The starting design is an antibody Fv paired with a DUF3060 domain-containing protein from Mycobacteriaceae. It has no settled position on this target: the prediction cannot say with confidence where or how the two meet.

Target sequence: MKWTTVGAALLCFAAGMAGGLAGGAPSAHAVPGDIHVYGVHETRTLDCNGGTLFINGVNNTVHAMGNCWAVTMQGSQNTVIAETIVNDVTVYGYDQTVYYHNGDPLLFDRGRELGMTNRLQRVAA

Starting design: VH: QVQLQESGPGLVKPSQTLSLTCSFSGFSLSTSNELVGWIRQPSGKGLEWLAHIGYNDKKFYNPSLKSRLTISKDTSKNQVSLKITSVTAADTAVYFCAHGDTTALAFAYWGQGTLVTVSS VL: DIQMTQSTSSLSASVGDRVTITCRASQSIILDLNWYQQKPGKAVKLLIRYTSLLHSGVPSRFSGSGSGTDYTLTISSLQQEDFATYFCQQSFSRLYTFGQGTKLEIK

The predicted pose of the binder on its target:
Amino acid sequence: MKWTTVGAALLCFAAGMAGGLAGGAPSAHAVPGDIHVYGVHETRTLDCNGGTLFINGVNNTVHAMGNCWAVTMQGSQNTVIAETIVNDVTVYGYDQTVYYHNGDPLLFDRGRELGMTNRLQRVAA
Amino acid sequence: QVQLQESGPGLVKPSQTLSLTCSFSGFSLSTSNELVGWIRQPSGKGLEWLAHIGYNDKKFYNPSLKSRLTISKDTSKNQVSLKITSVTAADTAVYFCAHGDTTALAFAYWGQGTLVTVSS
Amino acid sequence: DIQMTQSTSSLSASVGDRVTITCRASQSIILDLNWYQQKPGKAVKLLIRYTSLLHSGVPSRFSGSGSGTDYTLTISSLQQEDFATYFCQQSFSRLYTFGQGTKLEIK
Repeated sequence: MKWTTVGAALLCFAAGMAGGLAGGAPSAHAVPGDIHVYGVHETRTLDCNGGTLFINGVNNTVHAMGNCWAVTMQGSQNTVIAETIVNDVTVYGYDQTVYYHNGDPLLFDRGRELGMTNRLQRVAA
Repeated sequence: QVQLQESGPGLVKPSQTLSLTCSFSGFSLSTSNELVGWIRQPSGKGLEWLAHIGYNDKKFYNPSLKSRLTISKDTSKNQVSLKITSVTAADTAVYFCAHGDTTALAFAYWGQGTLVTVSS
Repeated sequence: DIQMTQSTSSLSASVGDRVTITCRASQSIILDLNWYQQKPGKAVKLLIRYTSLLHSGVPSRFSGSGSGTDYTLTISSLQQEDFATYFCQQSFSRLYTFGQGTKLEIK
């Protein structure tokens, strides 16, 4: 039995994903909370509504409106363009891009330790 | 060189608030990429991460304990504090503070730890 | 919640032995795993970050490997100073979890 409990957000990520590669995401307005995006070569627009955006796929583009608490990105060649990221950005894999117009989040580029190239930066609106 | 030292009350009664302070040198939390975290270890047991705080007051909490935890910093004093409310015997442990950064995501430098016992 | 399991709590070995310590995650953590060494009365030391990257000053006899859910720490030729407790730790999701530890003892 472990003393440590890792957050429900990860369990929701694993348990809550539907639609797989087809990207059958629920409405962006349905729940204040975390949003999970799966897909291949899809473009989406959604409202973070104060939650964390989780992306796991290949070559997707996501336009994230509103305030995102955080962005956590897996897979490869995905792009997020966010209005605001408040707390943190965490990116795994390679050739991932996170652009944000507002906020001063902590940036965790996990690919950099393996020589992978990712782009995490604030950009003009 | 990075050094960290924990200080705490030693003994706390059940239902009270446990307050811990980490004093450090060799880095500053006013600099992007620097993190200080708290980890605890009950006697003969494993390590449990509690919280960490970074540049610009960005905070991360163990979700199972989040309602009881408050982490804060005083950048001018090179100190980070942790409060745990409503303590029980399960909170008896050695408490460590540790330094990491956003690149490594590992705790590279640890204090020696301070024992806190929760007992009536 | 990502659980980290070190299936062996205690392991006996002799100086010169090759030792392998295993760590399993309840889900994939995409190489986001670190290893630490703890000795009584000493500060905890970081050995390996991101599965296989040796921390500065760590002897080359230490190595790490793994992927997905399964990770290992290997000591290729055990030295007297290596008798300690070893912890794995995942940092996927910003919500860190440690394994329960593996104590390496003199046989």

All structures here are computed, and every verdict on binding rests on a prediction, not a measurement. HC and LC mark residues of the antibody's heavy and light chains, numbered sequentially along each chain, and residues without a prefix belong to the target. Each variant is built on the baseline, the best design so far, and compared with it.

## Variant 1: HC L105W

HC L105W, in CDR-H3, is predicted to bind worse than the starting design. The substitution exchanges a branched aliphatic side chain for a much larger indole. The added bulk may be hard to accommodate, but neither design is placed reliably enough to show a clash. HC L105 stays.

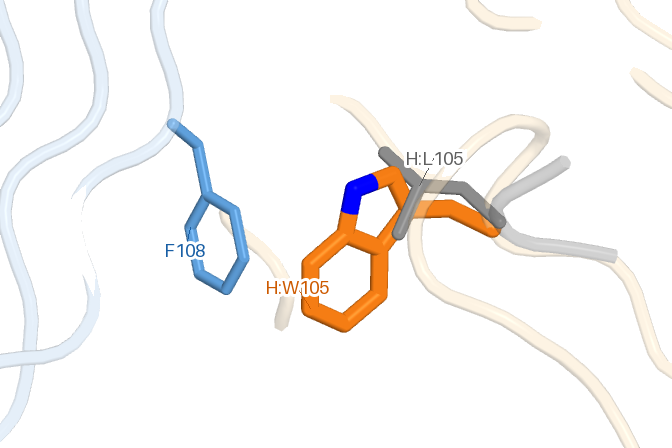
HC L105W is shown near target F108, with the old side chain in gray overlaid on the new pose, the new side chain in orange and the target residue in blue. Each close-up shows one of several predicted models, with close polar atoms joined by dashes; a bond that most other predictions lack is treated as absent in the text.

## Variant 2: LC F92R

With LC F92R in CDR-L3, the design comes out behind in the prediction. A flat, nonpolar ring gives way to a flexible, positively charged side chain. The antibody's position is uncertain before and after, so no particular contact can be blamed. The baseline keeps its phenylalanine.

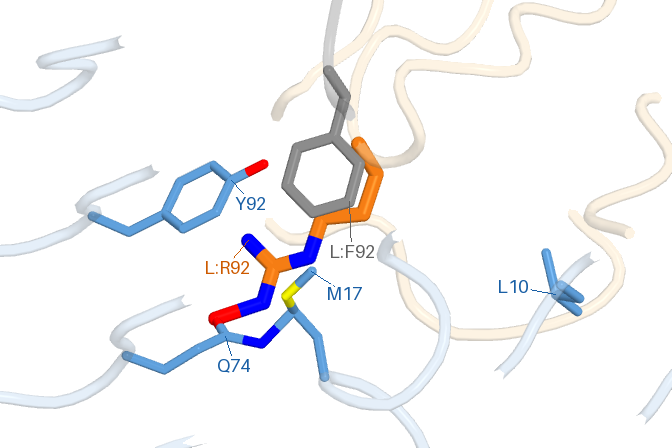
LC F92R is shown with target L10, M17, Q74 and Y92.

## Variant 3: HC A104K

The CDR-H3 substitution HC A104K is predicted to bind worse. Lysine adds reach and a positive charge where alanine offers only a methyl group. The complex remains ill defined, leaving the result unexplained, and the lysine is dropped.

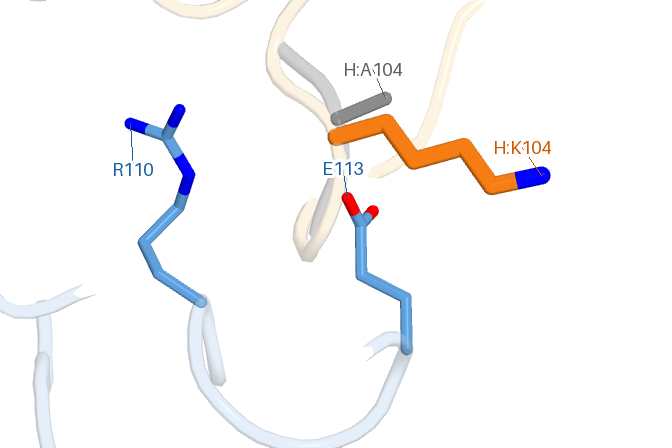
HC A104K appears with target R110 and E113, the old binder superposed on the new pose.

## Variant 4: LC D32M

LC D32M, in CDR-L1, falls behind the baseline in the prediction. Methionine removes a negative charge and much of the position's capacity for hydrogen bonding. That could matter, although neither model supplies trustworthy contacts to test the idea. The aspartate is retained.

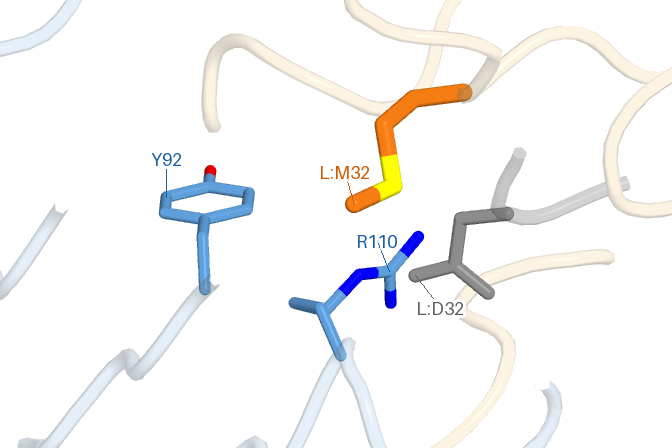
LC D32M is drawn alongside target Y92 and R110.

## Variant 5: LC L53R

Introducing LC L53R into CDR-L2 makes predicted binding worse. A hydrophobic side chain becomes longer and charged, and the antibody still finds no dependable placement from which to read a cause. The starting design remains the baseline.

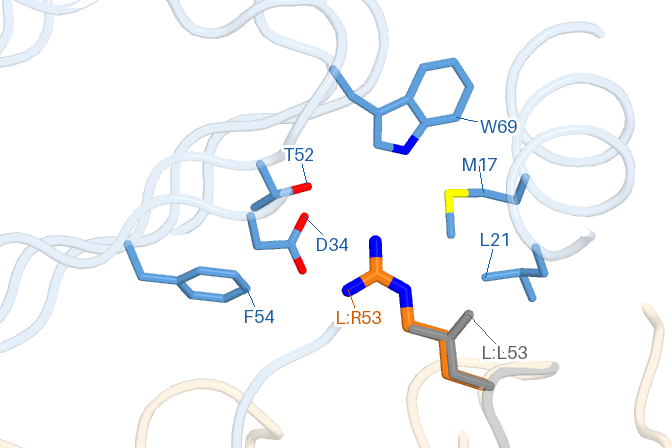
LC L53R is shown with target M17, L21, D34, T52, F54 and W69, the old binder overlaid on the new pose.

## Variant 6: HC A104R

HC A104R, in CDR-H3, comes out ahead in the prediction. Where the alanine design has no reliable placement, this one adopts a defined pose, with HC R104 just grazing target R110 and E113.

Positive charge alone is an unlikely explanation, since lysine at this position falls behind. Arginine's broad, flat guanidinium group may suit the surface near E113 better than lysine's compact ammonium group does. No salt bridge is seen from HC R104, however, and such light contacts explain the gain only in part. This variant becomes the baseline.

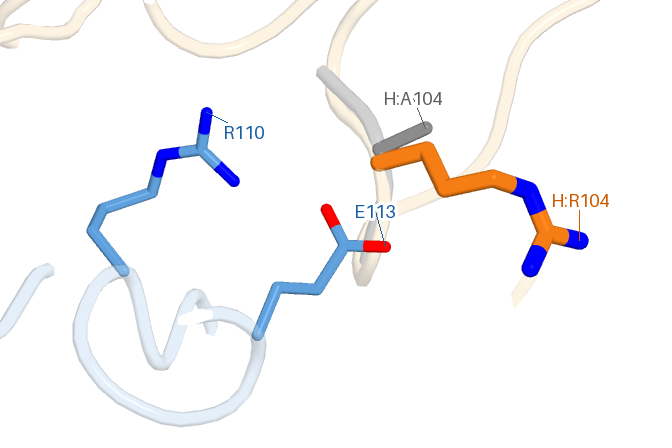
HC A104R is seen beside target R110 and E113, with the old binder superposed on the new pose.

## Variant 7: LC F92T

LC F92T, in CDR-L3, is predicted to bind far worse. In the baseline, LC F92 rests against Q74 and Y92 on the target's strands. With threonine there, the whole complex loses its defined pose.

A short, polar side chain probably cannot cover the surface that the phenyl ring does. Arginine also falls behind here, on the starting design, which suggests that a flat nonpolar face matters more than length alone. LC F92 stays.

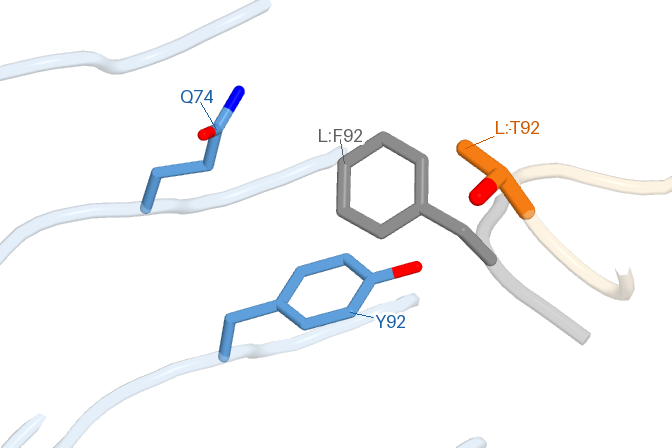
LC F92T is shown with target Q74 and Y92.

## Variant 8: LC S91N

LC S91N, also in CDR-L3, comes out about level in the prediction. Serine only brushes target Y92 and R110, and asparagine does the same. Exchanging one small polar group for another seems to matter little where contact is so slight. The substitution is not carried forward.

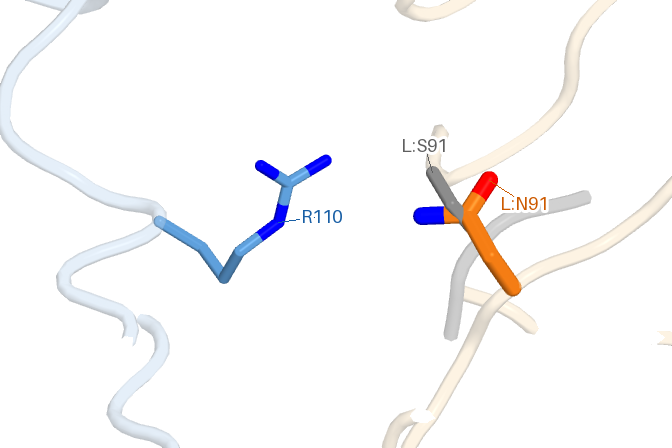
LC S91N appears next to target R110.

## Variant 9: HC N33G and LC I30L

Together, HC N33G in CDR-H1 and LC I30L in CDR-L1 are predicted to bind better. HC position 33 makes no consistent contact with the target as either asparagine or glycine. LC L30 lies against target Q74 and Y92, just as the isoleucine does.

Leucine branches farther from the backbone and may fit this patch more comfortably, while glycine may let CDR-H1 relax. The contact partners are unchanged and neither substitution is tested alone, so the gain cannot be assigned to either. Both enter the baseline.

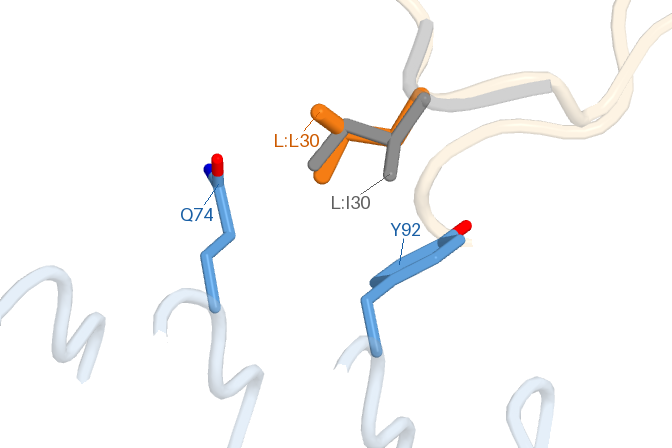
LC I30L is drawn with target Q74 and Y92.

## Variant 10: LC Y50D

The CDR-L2 substitution LC Y50D comes out behind in the prediction. Tyrosine hydrogen-bonds to the backbone of target R110 and packs against R110 and L114. Aspartate trades these contacts for a salt bridge with R110, but also sits close to the negatively charged E113. The pose shifts, and LC L53 loses its packing against E113.

Because this target loop carries both charges, an acid that attracts one residue can repel its neighbour. That repulsion and the loss of the ring plausibly outweigh the new salt bridge. The baseline keeps LC Y50.

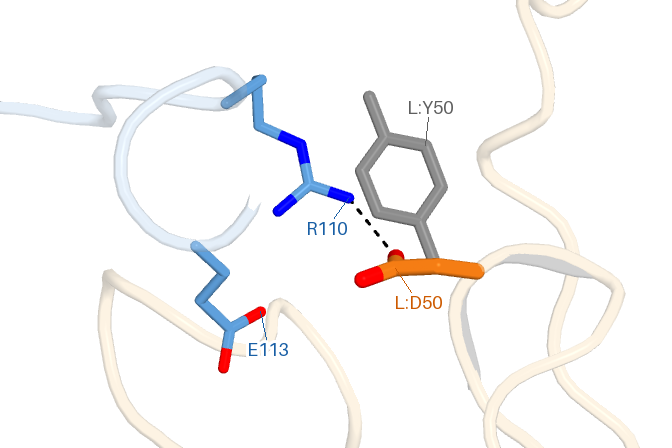
LC Y50D is shown with target R110 and E113, the old binder overlaid on the new pose.

## Variant 11: HC L105V

With HC L105V in CDR-H3, the design is predicted to bind far better. Leucine and valine both nestle against target F108 and R110, so a change of partners does not account for the large effect.

Valine is one carbon smaller and branches next to the backbone. It may fill the space with less strain or steady the loop. A preference for compact side chains would also fit the result for tryptophan, though that comes from an earlier baseline. HC V105 is carried forward.

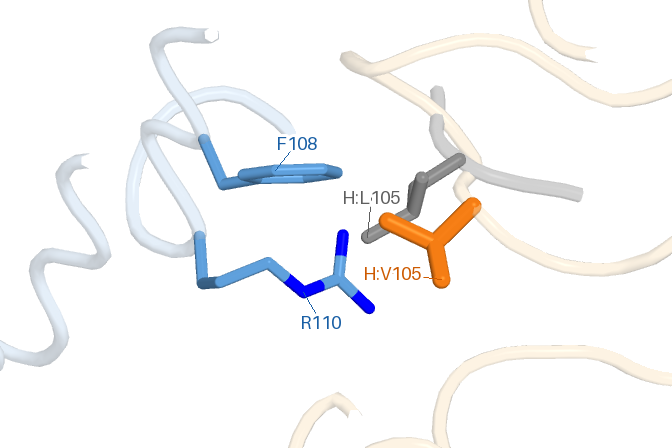
HC L105V is seen with target F108 and R110.

## Variant 12: HC K58M

HC K58M, in CDR-H2, lands far behind in the prediction. Lysine lies along target N87 and L106 and donates a hydrogen bond to the backbone of V86. Methionine preserves the packing but cannot make that bond.

Other contacts change too. HC F60 gains packing with N87 and loses it with F108, and HC T102 gains a hydrogen bond to the L107 backbone. LC D32 no longer packs against Y92, and LC R94 loses its hydrogen bond to T90. The lysine's amino group thus appears to help hold the wider interface in register, and HC K58 is retained.

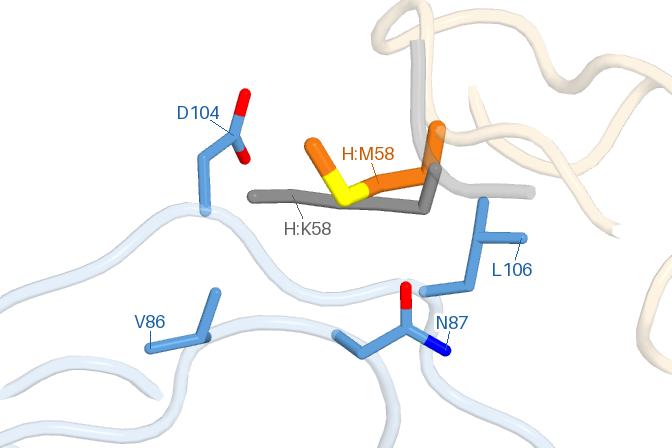
HC K58M appears among target V86, N87, D104 and L106.

## Variant 13: LC R49L

LC R49L, a framework substitution beside CDR-L2, is predicted to bind much worse. Arginine both packs against target E113 and forms a salt bridge with it, whereas leucine scarcely reaches it. The backbone of LC F92 also loses a hydrogen bond to target Y92.

The likely cost is the removal of a charged partner for E113, a role that a shorter hydrocarbon side chain cannot fill. LC R49 stays.

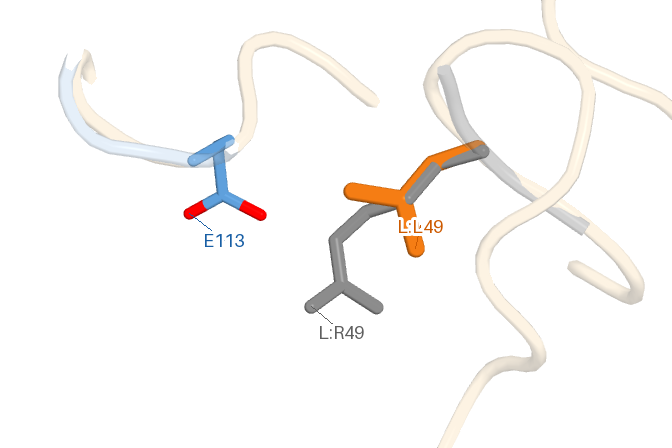
LC R49L is drawn beside target E113.

## Variant 14: LC L30W and LC D32A

Combining LC L30W and LC D32A in CDR-L1 puts the design far behind in the prediction. In the baseline, LC L30 sits against target Q74 and Y92. LC D32 packs against Y92, hydrogen-bonds to it and forms a salt bridge with R110. The variant can no longer be placed with confidence.

Alanine cannot reproduce the aspartate's polar bonds, a deficit consistent with the earlier result for methionine, and tryptophan may crowd the neighbouring patch. Either or both could be responsible, and neither is kept.

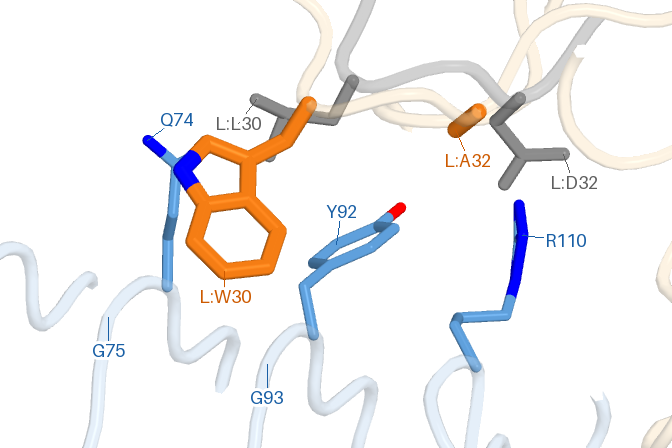
LC L30W and LC D32A are shown with target Q74, G75, Y92, G93 and R110.

## The resulting design

The best design overall is variant 11, which carries HC N33G, HC A104R, HC L105V and LC I30L. It is predicted to bind far better than the starting design, and its interface is modelled with confidence.

Final design: VH: QVQLQESGPGLVKPSQTLSLTCSFSGFSLSTSGELVGWIRQPSGKGLEWLAHIGYNDKKFYNPSLKSRLTISKDTSKNQVSLKITSVTAADTAVYFCAHGDTTRVAFAYWGQGTLVTVSS VL: DIQMTQSTSSLSASVGDRVTITCRASQSILLDLNWYQQKPGKAVKLLIRYTSLLHSGVPSRFSGSGSGTDYTLTISSLQQEDFATYFCQQSFSRLYTFGQGTKLEIK

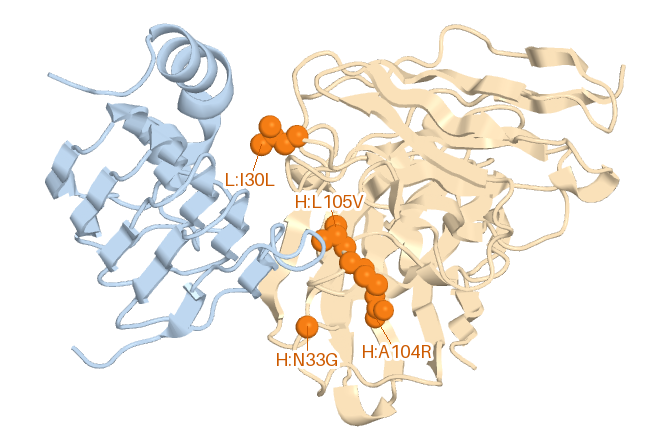
The whole final complex is shown with the target in pale blue, the binder in pale orange and the side chains that differ from the start as orange spheres.

## What the target asks of a binder

The predictions favor a binder that covers the exposed side chains of the target's strands and meets the charges beside them. Around Q74 and Y92, they favor an aromatic ring at LC F92, accompanied by the aliphatic LC L30. At F108 and R110, the compact HC V105 is preferred to leucine. HC L35, HC Y55 and HC F60 cover L106 in the model, and LC R94 pairs with D88, although these positions are not varied.

The loop from R110 to L114 is best served by carefully placed polar groups: the acid of LC D32 for R110, the base of LC R49 for E113, and LC Y50 for packing and a bond to the backbone. At HC position 104, arginine is favored over both alanine and lysine. Elsewhere, HC K58 supplies a long hydrogen-bond donor for the V86 backbone, while LC position 91 accepts serine or asparagine about equally.

The predictions argue against replacing the bonded, charged residues with nonpolar ones, giving up the ring of LC F92, adding bulk at HC position 105, or bringing an acid close to E113 from LC position 50.